# Shaping a minibinder against a bacterial decarboxylase

Target sequence: MIADLSRTDFVARFGGVYEHSRWVAEKCFEDGMHHTAVLPSDLAGPMSHLVEAAGPEPQMILLRAHPDLAGKLARSGTLTAESTSEQAGAGLDECTEAEFQEFTALNTAYRKKFGFPYILAVKGRHRTEILENFRKRVPNDMAAEFREALNQVHQIAKLRLTVLDG

Starting binder, 64 residues: GGIEDFESKEEYEAFLKRRKKVLKLLKKRAKKMSEEFAEILKEWLKNAQNLDDVEVIYDMIIEA

Modelled complex:
């Protein structure tokens, strides 16, 4: 039962739901928001609420904690286990050299424009669809893209929780 | 970014005035936020195209 977990066990199990942002799971536990959760996916609402309530600075830190899609870290094997699995499922670890160069250029332009990495929940998408989405998002205005990136982080978190449901 | 992107001279001048005020506010509140976040907001404000952009940035400064 999720409600019966110790703080240590709860954070160990759910601390990776938001990329490099253990504080979301820690605060979820400390506020008792887990008491009614039956499945891990029941935590999606409480956790997203905590992120939304935290304000723009913690939100920006959360966005900036994400790795580039199909980036240098993915090729070197330094991603978290969650990020590694997610990118492999989209074929991002199997980019051609031309695809990798395009992702590199898009990642560079996107980070320069917005100050955070391009973030997309990639489950069910092929890397060519991801490239199409990426090209469309680079020209977005900054405030709209900040909101879109947060929405994608919440979707990633929801998908990670669904994986934990078993 | 210039007067040609606005419906009137009055609208352009209001944009410039508001952007200047918001930049001044950002400088005042920079101590209450990380240097990185302040720098990102400064760059966003530099690239703002209209009053709506400036107001979103203002809201982020107030909420920080």
């Amino acid at each position: 039962m999720i409600a019966d977990l110790s703080r240590t066990d709860f954070v160990a199990r759910f601390g990776g739901v938001y990329e490099h942002s253990r504080w979301v799971a820690e605060k979820c536990f400390e506020d008792g928001m887990h008491h009614t959760a039956v499945l891990p996916s029941d935590l999606a609402g409480p956790m997203s609420h905590l992120v939304e309530a935290a304000g723009p600075e913690p939100q920006m830190i959360l966005l900036r904690a994400h790795p580039d899609l199909a980036g240098k870290l993915a090729r070197s094997g330094t991603l978290t286990a969650e990020s590694t699995s997610e990118q492999a499922g989209a074929g991002l670890d199997e980019c051609t050299e031309a695809e990798f160069q395009e992702f590199t250029a898009l990642n560079t332009a996107y980070r320069k424009k917005f100050g955070f990495p391009y973030i997309l929940a990639v489950k069910g998408r092929h890397r060519t669809e991801i490239l199409e989405n990426f090209r469309k998002r680079v020209p977005n205005d900054m405030a709209a893209e900040f909101r879109e990136a947060l929405n994608q982080v919440h979707q990633i978190a929801k998908l990670r929780l669904t994986v934990l449901d078993g | 970014g210039g007067i040609e992107d606005f419906e009137s001279k009055e609208e352009y001048e209001a944009f410039l005035k508001r952007r200047k005020k918001v930049l001044k506010l950002l400088k005042k509140r920079a101590k209450k936020m990380s240097e990185e976040f302040a720098e990102i907001l400064k760059e966003w404000l530099k690239n703002a195209q209209n009053l709506d952009d400036v107001e979103v940035i203002y809201d982020m400064i107030i909420e920080a």

The target is 2-oxo-4-hydroxy-4-carboxy-5-ureidoimidazoline decarboxylase from Alphaproteobacteria, possibly just one domain of it. The site joins a helical stretch bearing P56, E57, M60 and R64 to a largely nonpolar patch around F114, M142, A143 and F146, with acidic D141 at its edge. The binder meets it with helices 2 and 3 and the loop before helix 2.

All structures and binding effects here come from computation, and none from experiment. Each candidate carries mutations in the binder and is compared with the parent, the best design up to that point.

## Position 44 and the neighbouring helix

What happens when F37R and W44M are made together?

Prediction: The candidate ranks worse, and no reliable pose emerges. In the parent, F37 rests on target P56, E57 and M60, while W44 lies against target M60, M142 and F146 and hydrogen-bonds to the F114 backbone. A charged arginine may suit the nonpolar contacts poorly, but either mutation could be responsible.

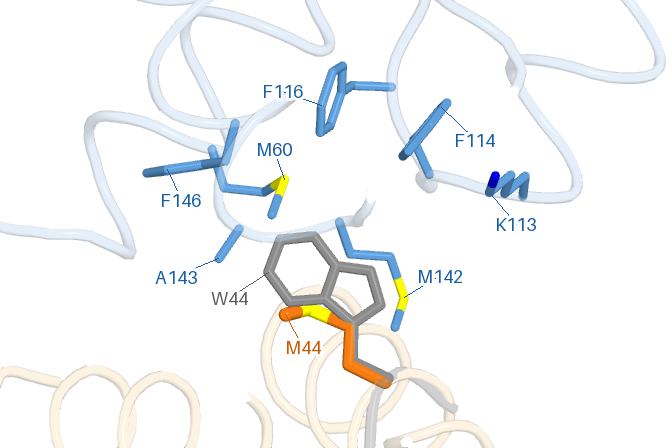
W44M laid onto the parent's pose near target M60, F114 and M142, with the old side chain gray, the new one orange and target residues blue. Only one of the repeated predictions is pictured each time, with dashes for its possible hydrogen bonds; the text follows the consensus of the predictions, so the two can differ.

How does the binder fare with D52E, V56A and A64V?

Prediction: It comes out ahead and becomes the parent. The contacts do not explain why. Alanine 56 only grazes target A143, where valine had packed; E52 approaches the like-charged target D141; and position 64 gives up a faint touch on target P56.

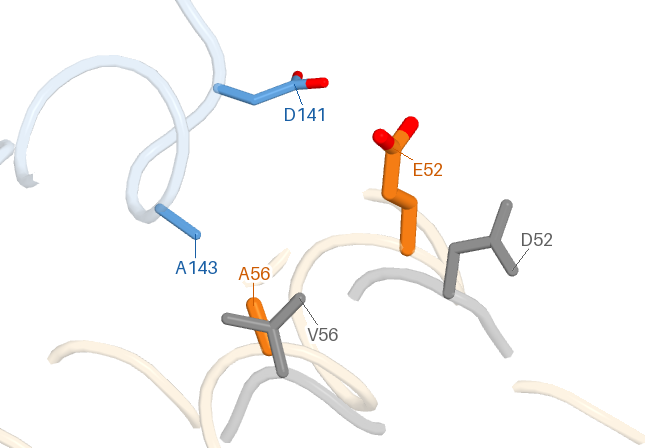
V56A and D52E beside target D141 and A143.

What does W44L do on its own?

Prediction: This candidate is predicted to bind far more tightly and is carried forward. Leucine keeps target F114 and M142, giving up tryptophan's backbone hydrogen bond and its contacts with target M60, F116 and F146. Meanwhile binder D53, A56 and I57 all settle against target M142. The smaller side chain probably lets helix 3 close in on that methionine.

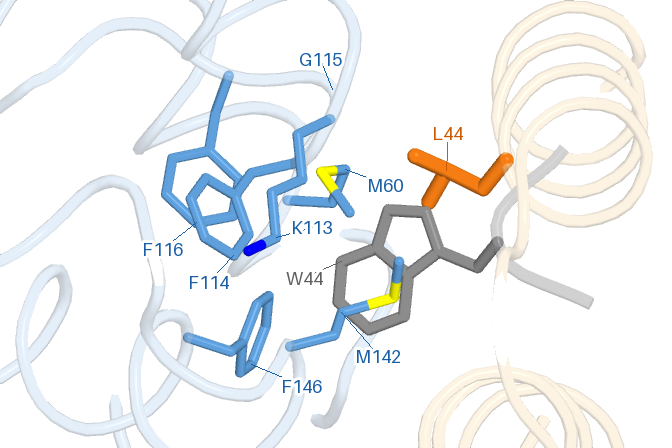
W44L among target M60, F114, F116, M142 and F146.

## The surfaces around target E57 and M142

What follows from pairing S34G with D53V?

Prediction: The pair ranks far worse, leaving the binder without a dependable placement. S34 hydrogen-bonds to target E57 through both backbone and side chain, and D53 bonds to the backbone of target M142. Neither new side chain can form such bonds, which may outweigh any relief from removing a negative charge near target D141.

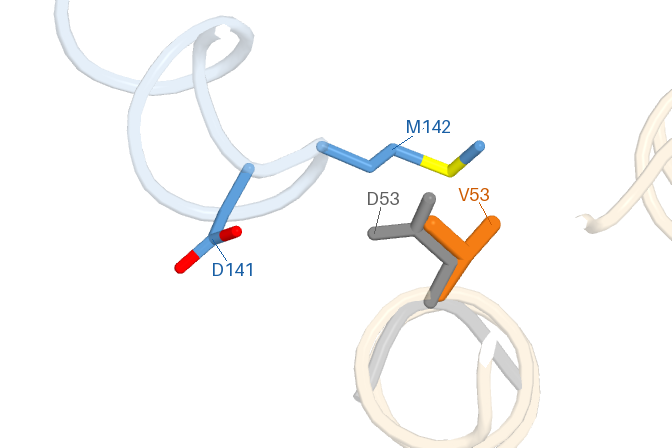
D53V laid onto the parent's pose beside target D141 and M142.

How do F37V and N47E affect the complex?

Prediction: They are predicted to destabilize it greatly, and its geometry becomes uncertain. Valine is probably too short to span target P56, E57 and M60 as the phenyl ring does. N47 only brushes target K112, though its mutation may contribute too.

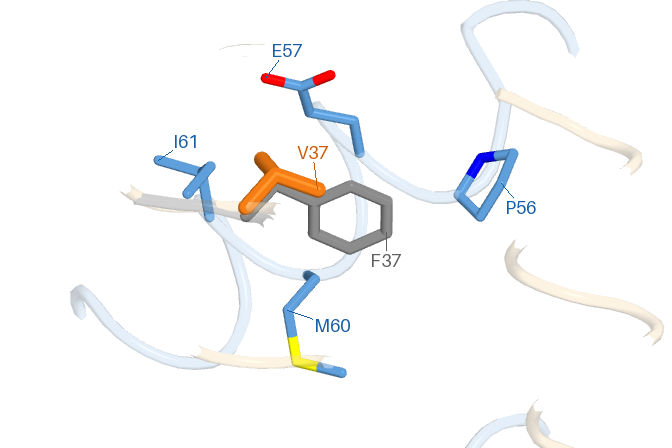
F37V laid onto the parent's pose near target P56, E57 and M60.

What is the effect of E36Q, N47F and A56R?

Prediction: This candidate falls far behind in the prediction, with no trustworthy pose. In the parent, E36 leans on target I61, N47 skims target K112, and A56 nestles against target M142 and A143. Arginine may overfill that last space, but its effect is not isolated.

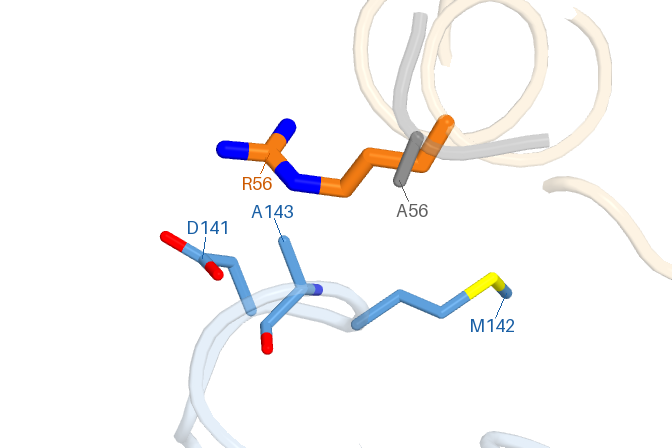
A56R near target D141, M142 and A143.

What if leucine and phenylalanine trade places, as F37L and L44F?

Prediction: The swap is far inferior by the score and yields no convincing complex. Both positions stay hydrophobic, so shape is the likely issue. Leucine may cover less of target P56, E57 and M60, while a ring at 44 may crowd target F114 and M142.

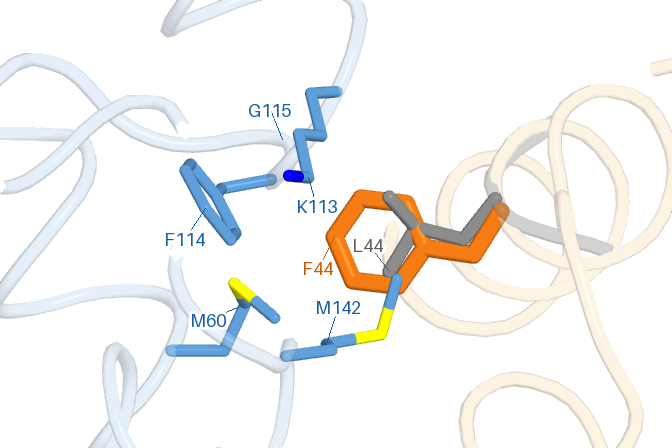
L44F laid onto the parent's pose near target M60, F114 and M142.

## Packing along helices 2 and 3

What does I40M change?

Prediction: Much weaker binding is predicted. Methionine meets target M60 and R64 just as isoleucine does, so the contacts offer no explanation. The stiffer, branched isoleucine may simply fit better.

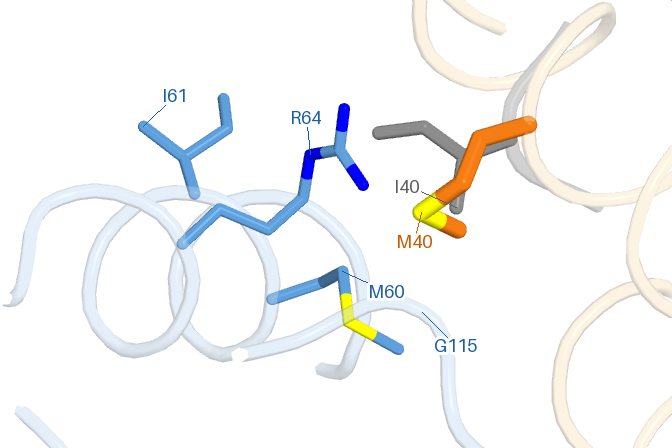
I40M beside target M60, I61 and R64.

How does the interface respond to A56N?

Prediction: The candidate ranks far worse. Asparagine still touches target M142 and A143, and binder N47 now packs against target K112. However, binder L44 loses target M142, D53 loses its bond to that residue's backbone, and binder M60 leaves target P56. The larger, polar side chain seems to shift helix 3 out of its seat.

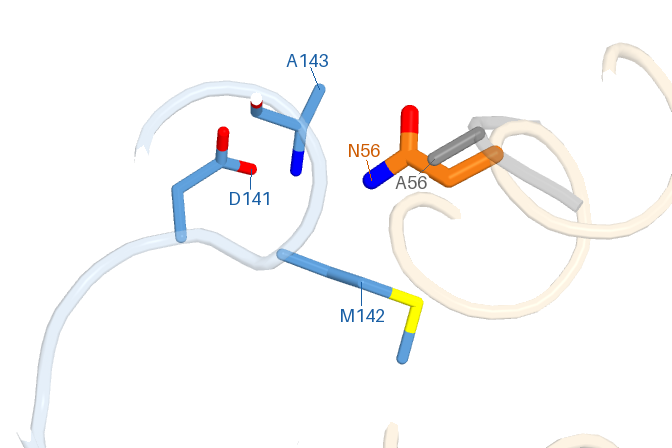
A56N beside target D141, M142 and A143.

## The end of helix 1 and its loop

What comes of K31P?

Prediction: It ranks about level with the parent, which is retained. Neither residue makes lasting contact with the target. Proline often disrupts helices, but may be tolerated this near the end of helix 1.

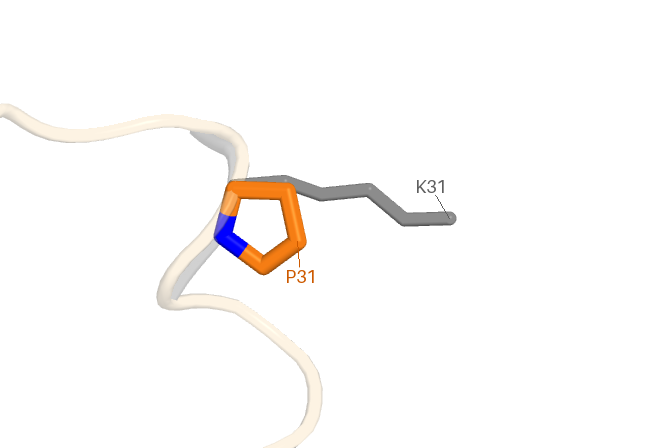
K31P, with no target residue close enough to draw.

What about M33N?

Prediction: It is inferior by the score. Either side chain barely reaches target E57, yet the neighbouring binder S34 loses its backbone hydrogen bond to that glutamate. Position 33 may help hold the loop in shape.

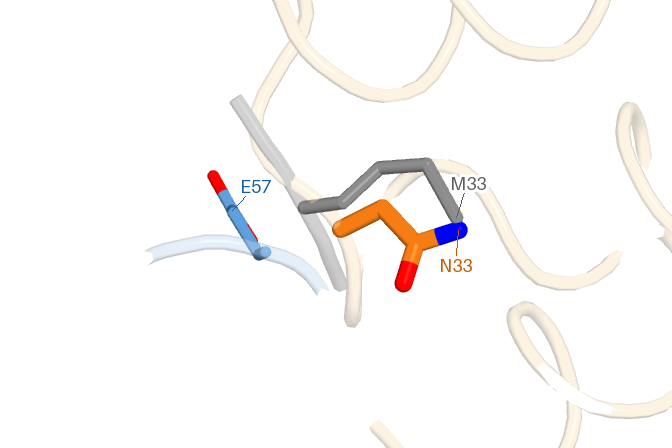
M33N near target E57.

## The patch by target F114 and the outer loops

Where do L44E and N47S leave the design?

Prediction: They leave it far behind in the prediction, with its placement unresolved. Glutamate would put a charge where leucine lies against nonpolar target F114 and M142, a plausible cost. Shortening N47, which lightly touches target K112, could also matter.

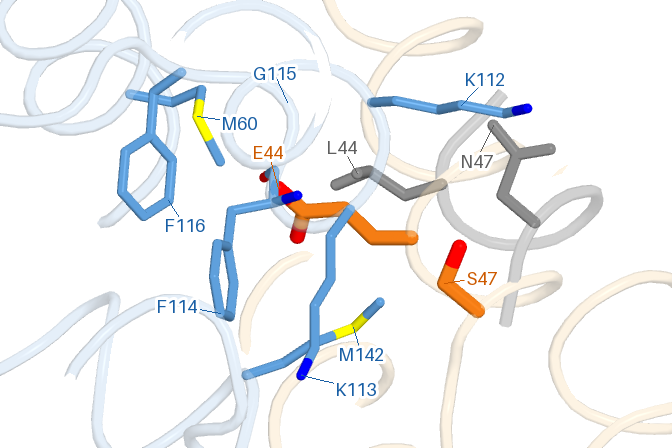
L44E and N47S near target K112, F114 and M142.

How does E36D combine with L44N?

Prediction: The combination is predicted to bind much more weakly, despite new hydrogen bonds from N44 to the target F114 backbone and from binder N47 to the target K112 backbone. N44 still touches target M142, but binder A56 no longer does, and the shorter D36 loses target I61. The polar gains apparently fail to repay the lost packing.

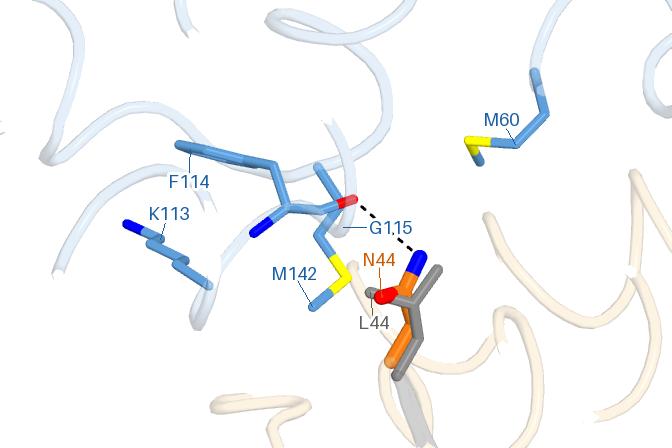
L44N near target M60, F114 and M142.

What do I3E and Q49E bring?

Prediction: This candidate is superior by the score and takes over as parent. Both positions lie in loops without steady target contact, before or after, so direct interactions cannot account for the gain. Glutamate may suit these spots by favoring the binder's own fold or charge balance.

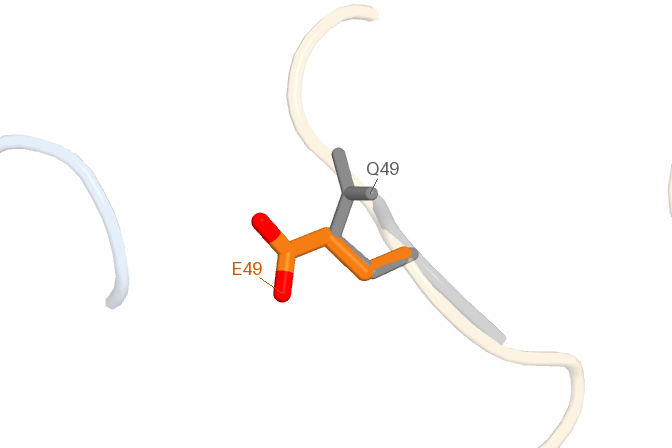
Q49E, with no target residue close enough to draw.

What results from S34A with L44S?

Prediction: The ranking is far worse, and no pose is well supported. Alanine lacks the hydroxyl that bonds to target E57, while small, polar serine would leave target F114 and M142 poorly covered. Either loss could be decisive.

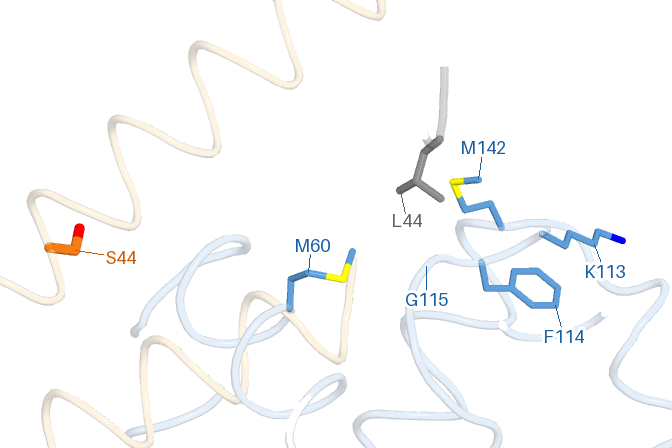
L44S laid onto the parent's pose near target F114 and M142.

How are L44K and M60I received?

Prediction: They are predicted to destabilize the complex severely, leaving its arrangement in doubt. Lysine brings a charge to the nonpolar patch at target F114 and M142. Binder M60 stretches across target P56, M60 and F146, a reach that isoleucine may lack.

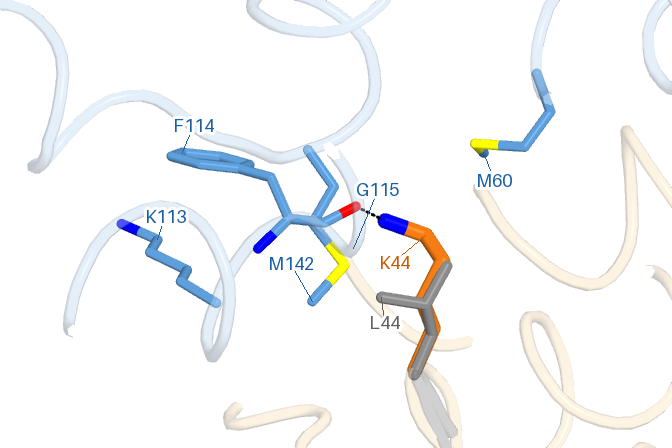
L44K near target M60, F114 and M142.

## The rim near target K112 and P56

What happens when N47V accompanies A56N?

Prediction: The candidate comes out behind. V47 adds target K113 to its contact with K112, and binder E36 forms a salt bridge with target R64. But N56 keeps only target A143, binder D53 again loses its bond to the target M142 backbone, and binder E52 nears the like-charged target D141. As before, asparagine at 56 appears to disturb the fit around target M142.

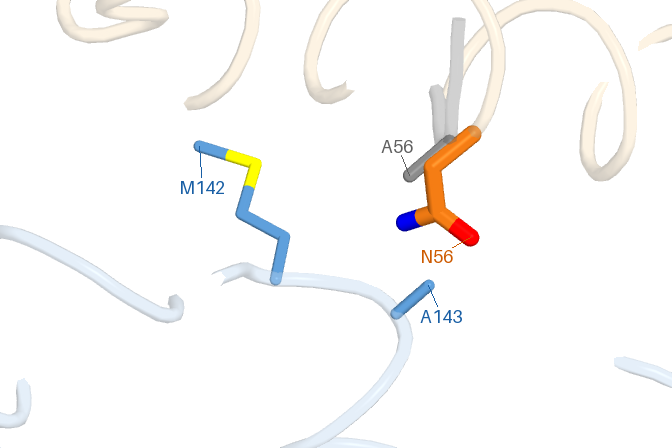
A56N beside target M142 and A143.

How do M33F, E36S and E63D perform?

Prediction: Together they rank far worse. F33 still just brushes target E57 and D63 still rests on target P56, while S36 loses target I61. That lost contact may contribute, though it hardly explains so large a drop.

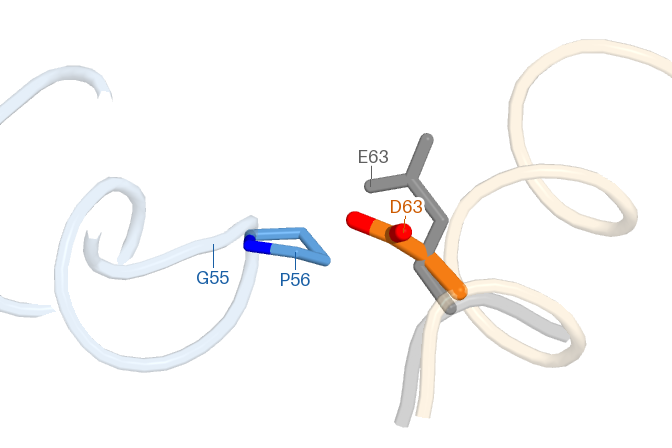
E63D beside target G55 and P56.

What is the outcome of F37M, L44F and N47H?

Prediction: Far weaker binding is expected, and the model finds no secure pose. The mutations remove the ring lying on target P56, E57 and M60, enlarge the residue against target F114 and M142, and alter the contact with target K112. Their separate effects are unknown.

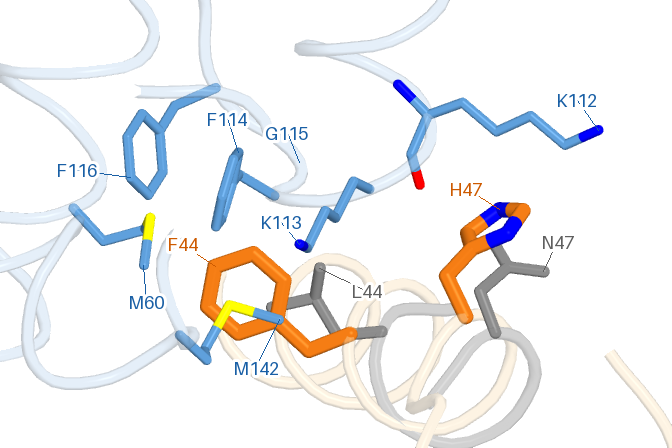
L44F and N47H near target K112, F114 and M142.

## What the target wants from a binder

The best design carries I3E, W44L, Q49E, D52E, V56A and A64V. It ranks far better than the start, and its interface is predicted with confidence.

Best design: GGEEDFESKEEYEAFLKRRKKVLKLLKKRAKKMSEEFAEILKELLKNAENLEDVEAIYDMIIEV

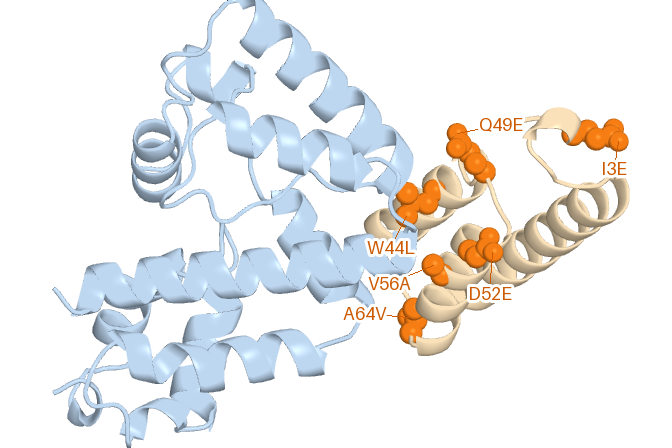
The whole final complex, with the target pale blue, the binder pale orange and side chains that differ from the start as orange spheres.

The predictions favor close nonpolar packing around target M142. That means a medium-sized hydrophobe, leucine, at binder position 44 and a small alanine at 56, supported by binder I57 and by the backbone hydrogen bond from D53.

On the other side, they favor branched I40 against target M60 and R64, and M33 beside an S34 that bonds to target E57. Aromatic F37, the long binder M60 and E36 also look worth keeping, although each is replaced only alongside other mutations. Binder N47 and E63 line the rim, and the acidic pair E3 and E49 is favored away from the interface.

The predictions discourage tryptophan at 44, methionine at 40 and asparagine at 33 or 56. Candidates with polar, charged or phenylalanine side chains at 44 also fare poorly, always with other mutations present. Above all, avoid trading a snug nonpolar fit for extra hydrogen bonds or salt bridges.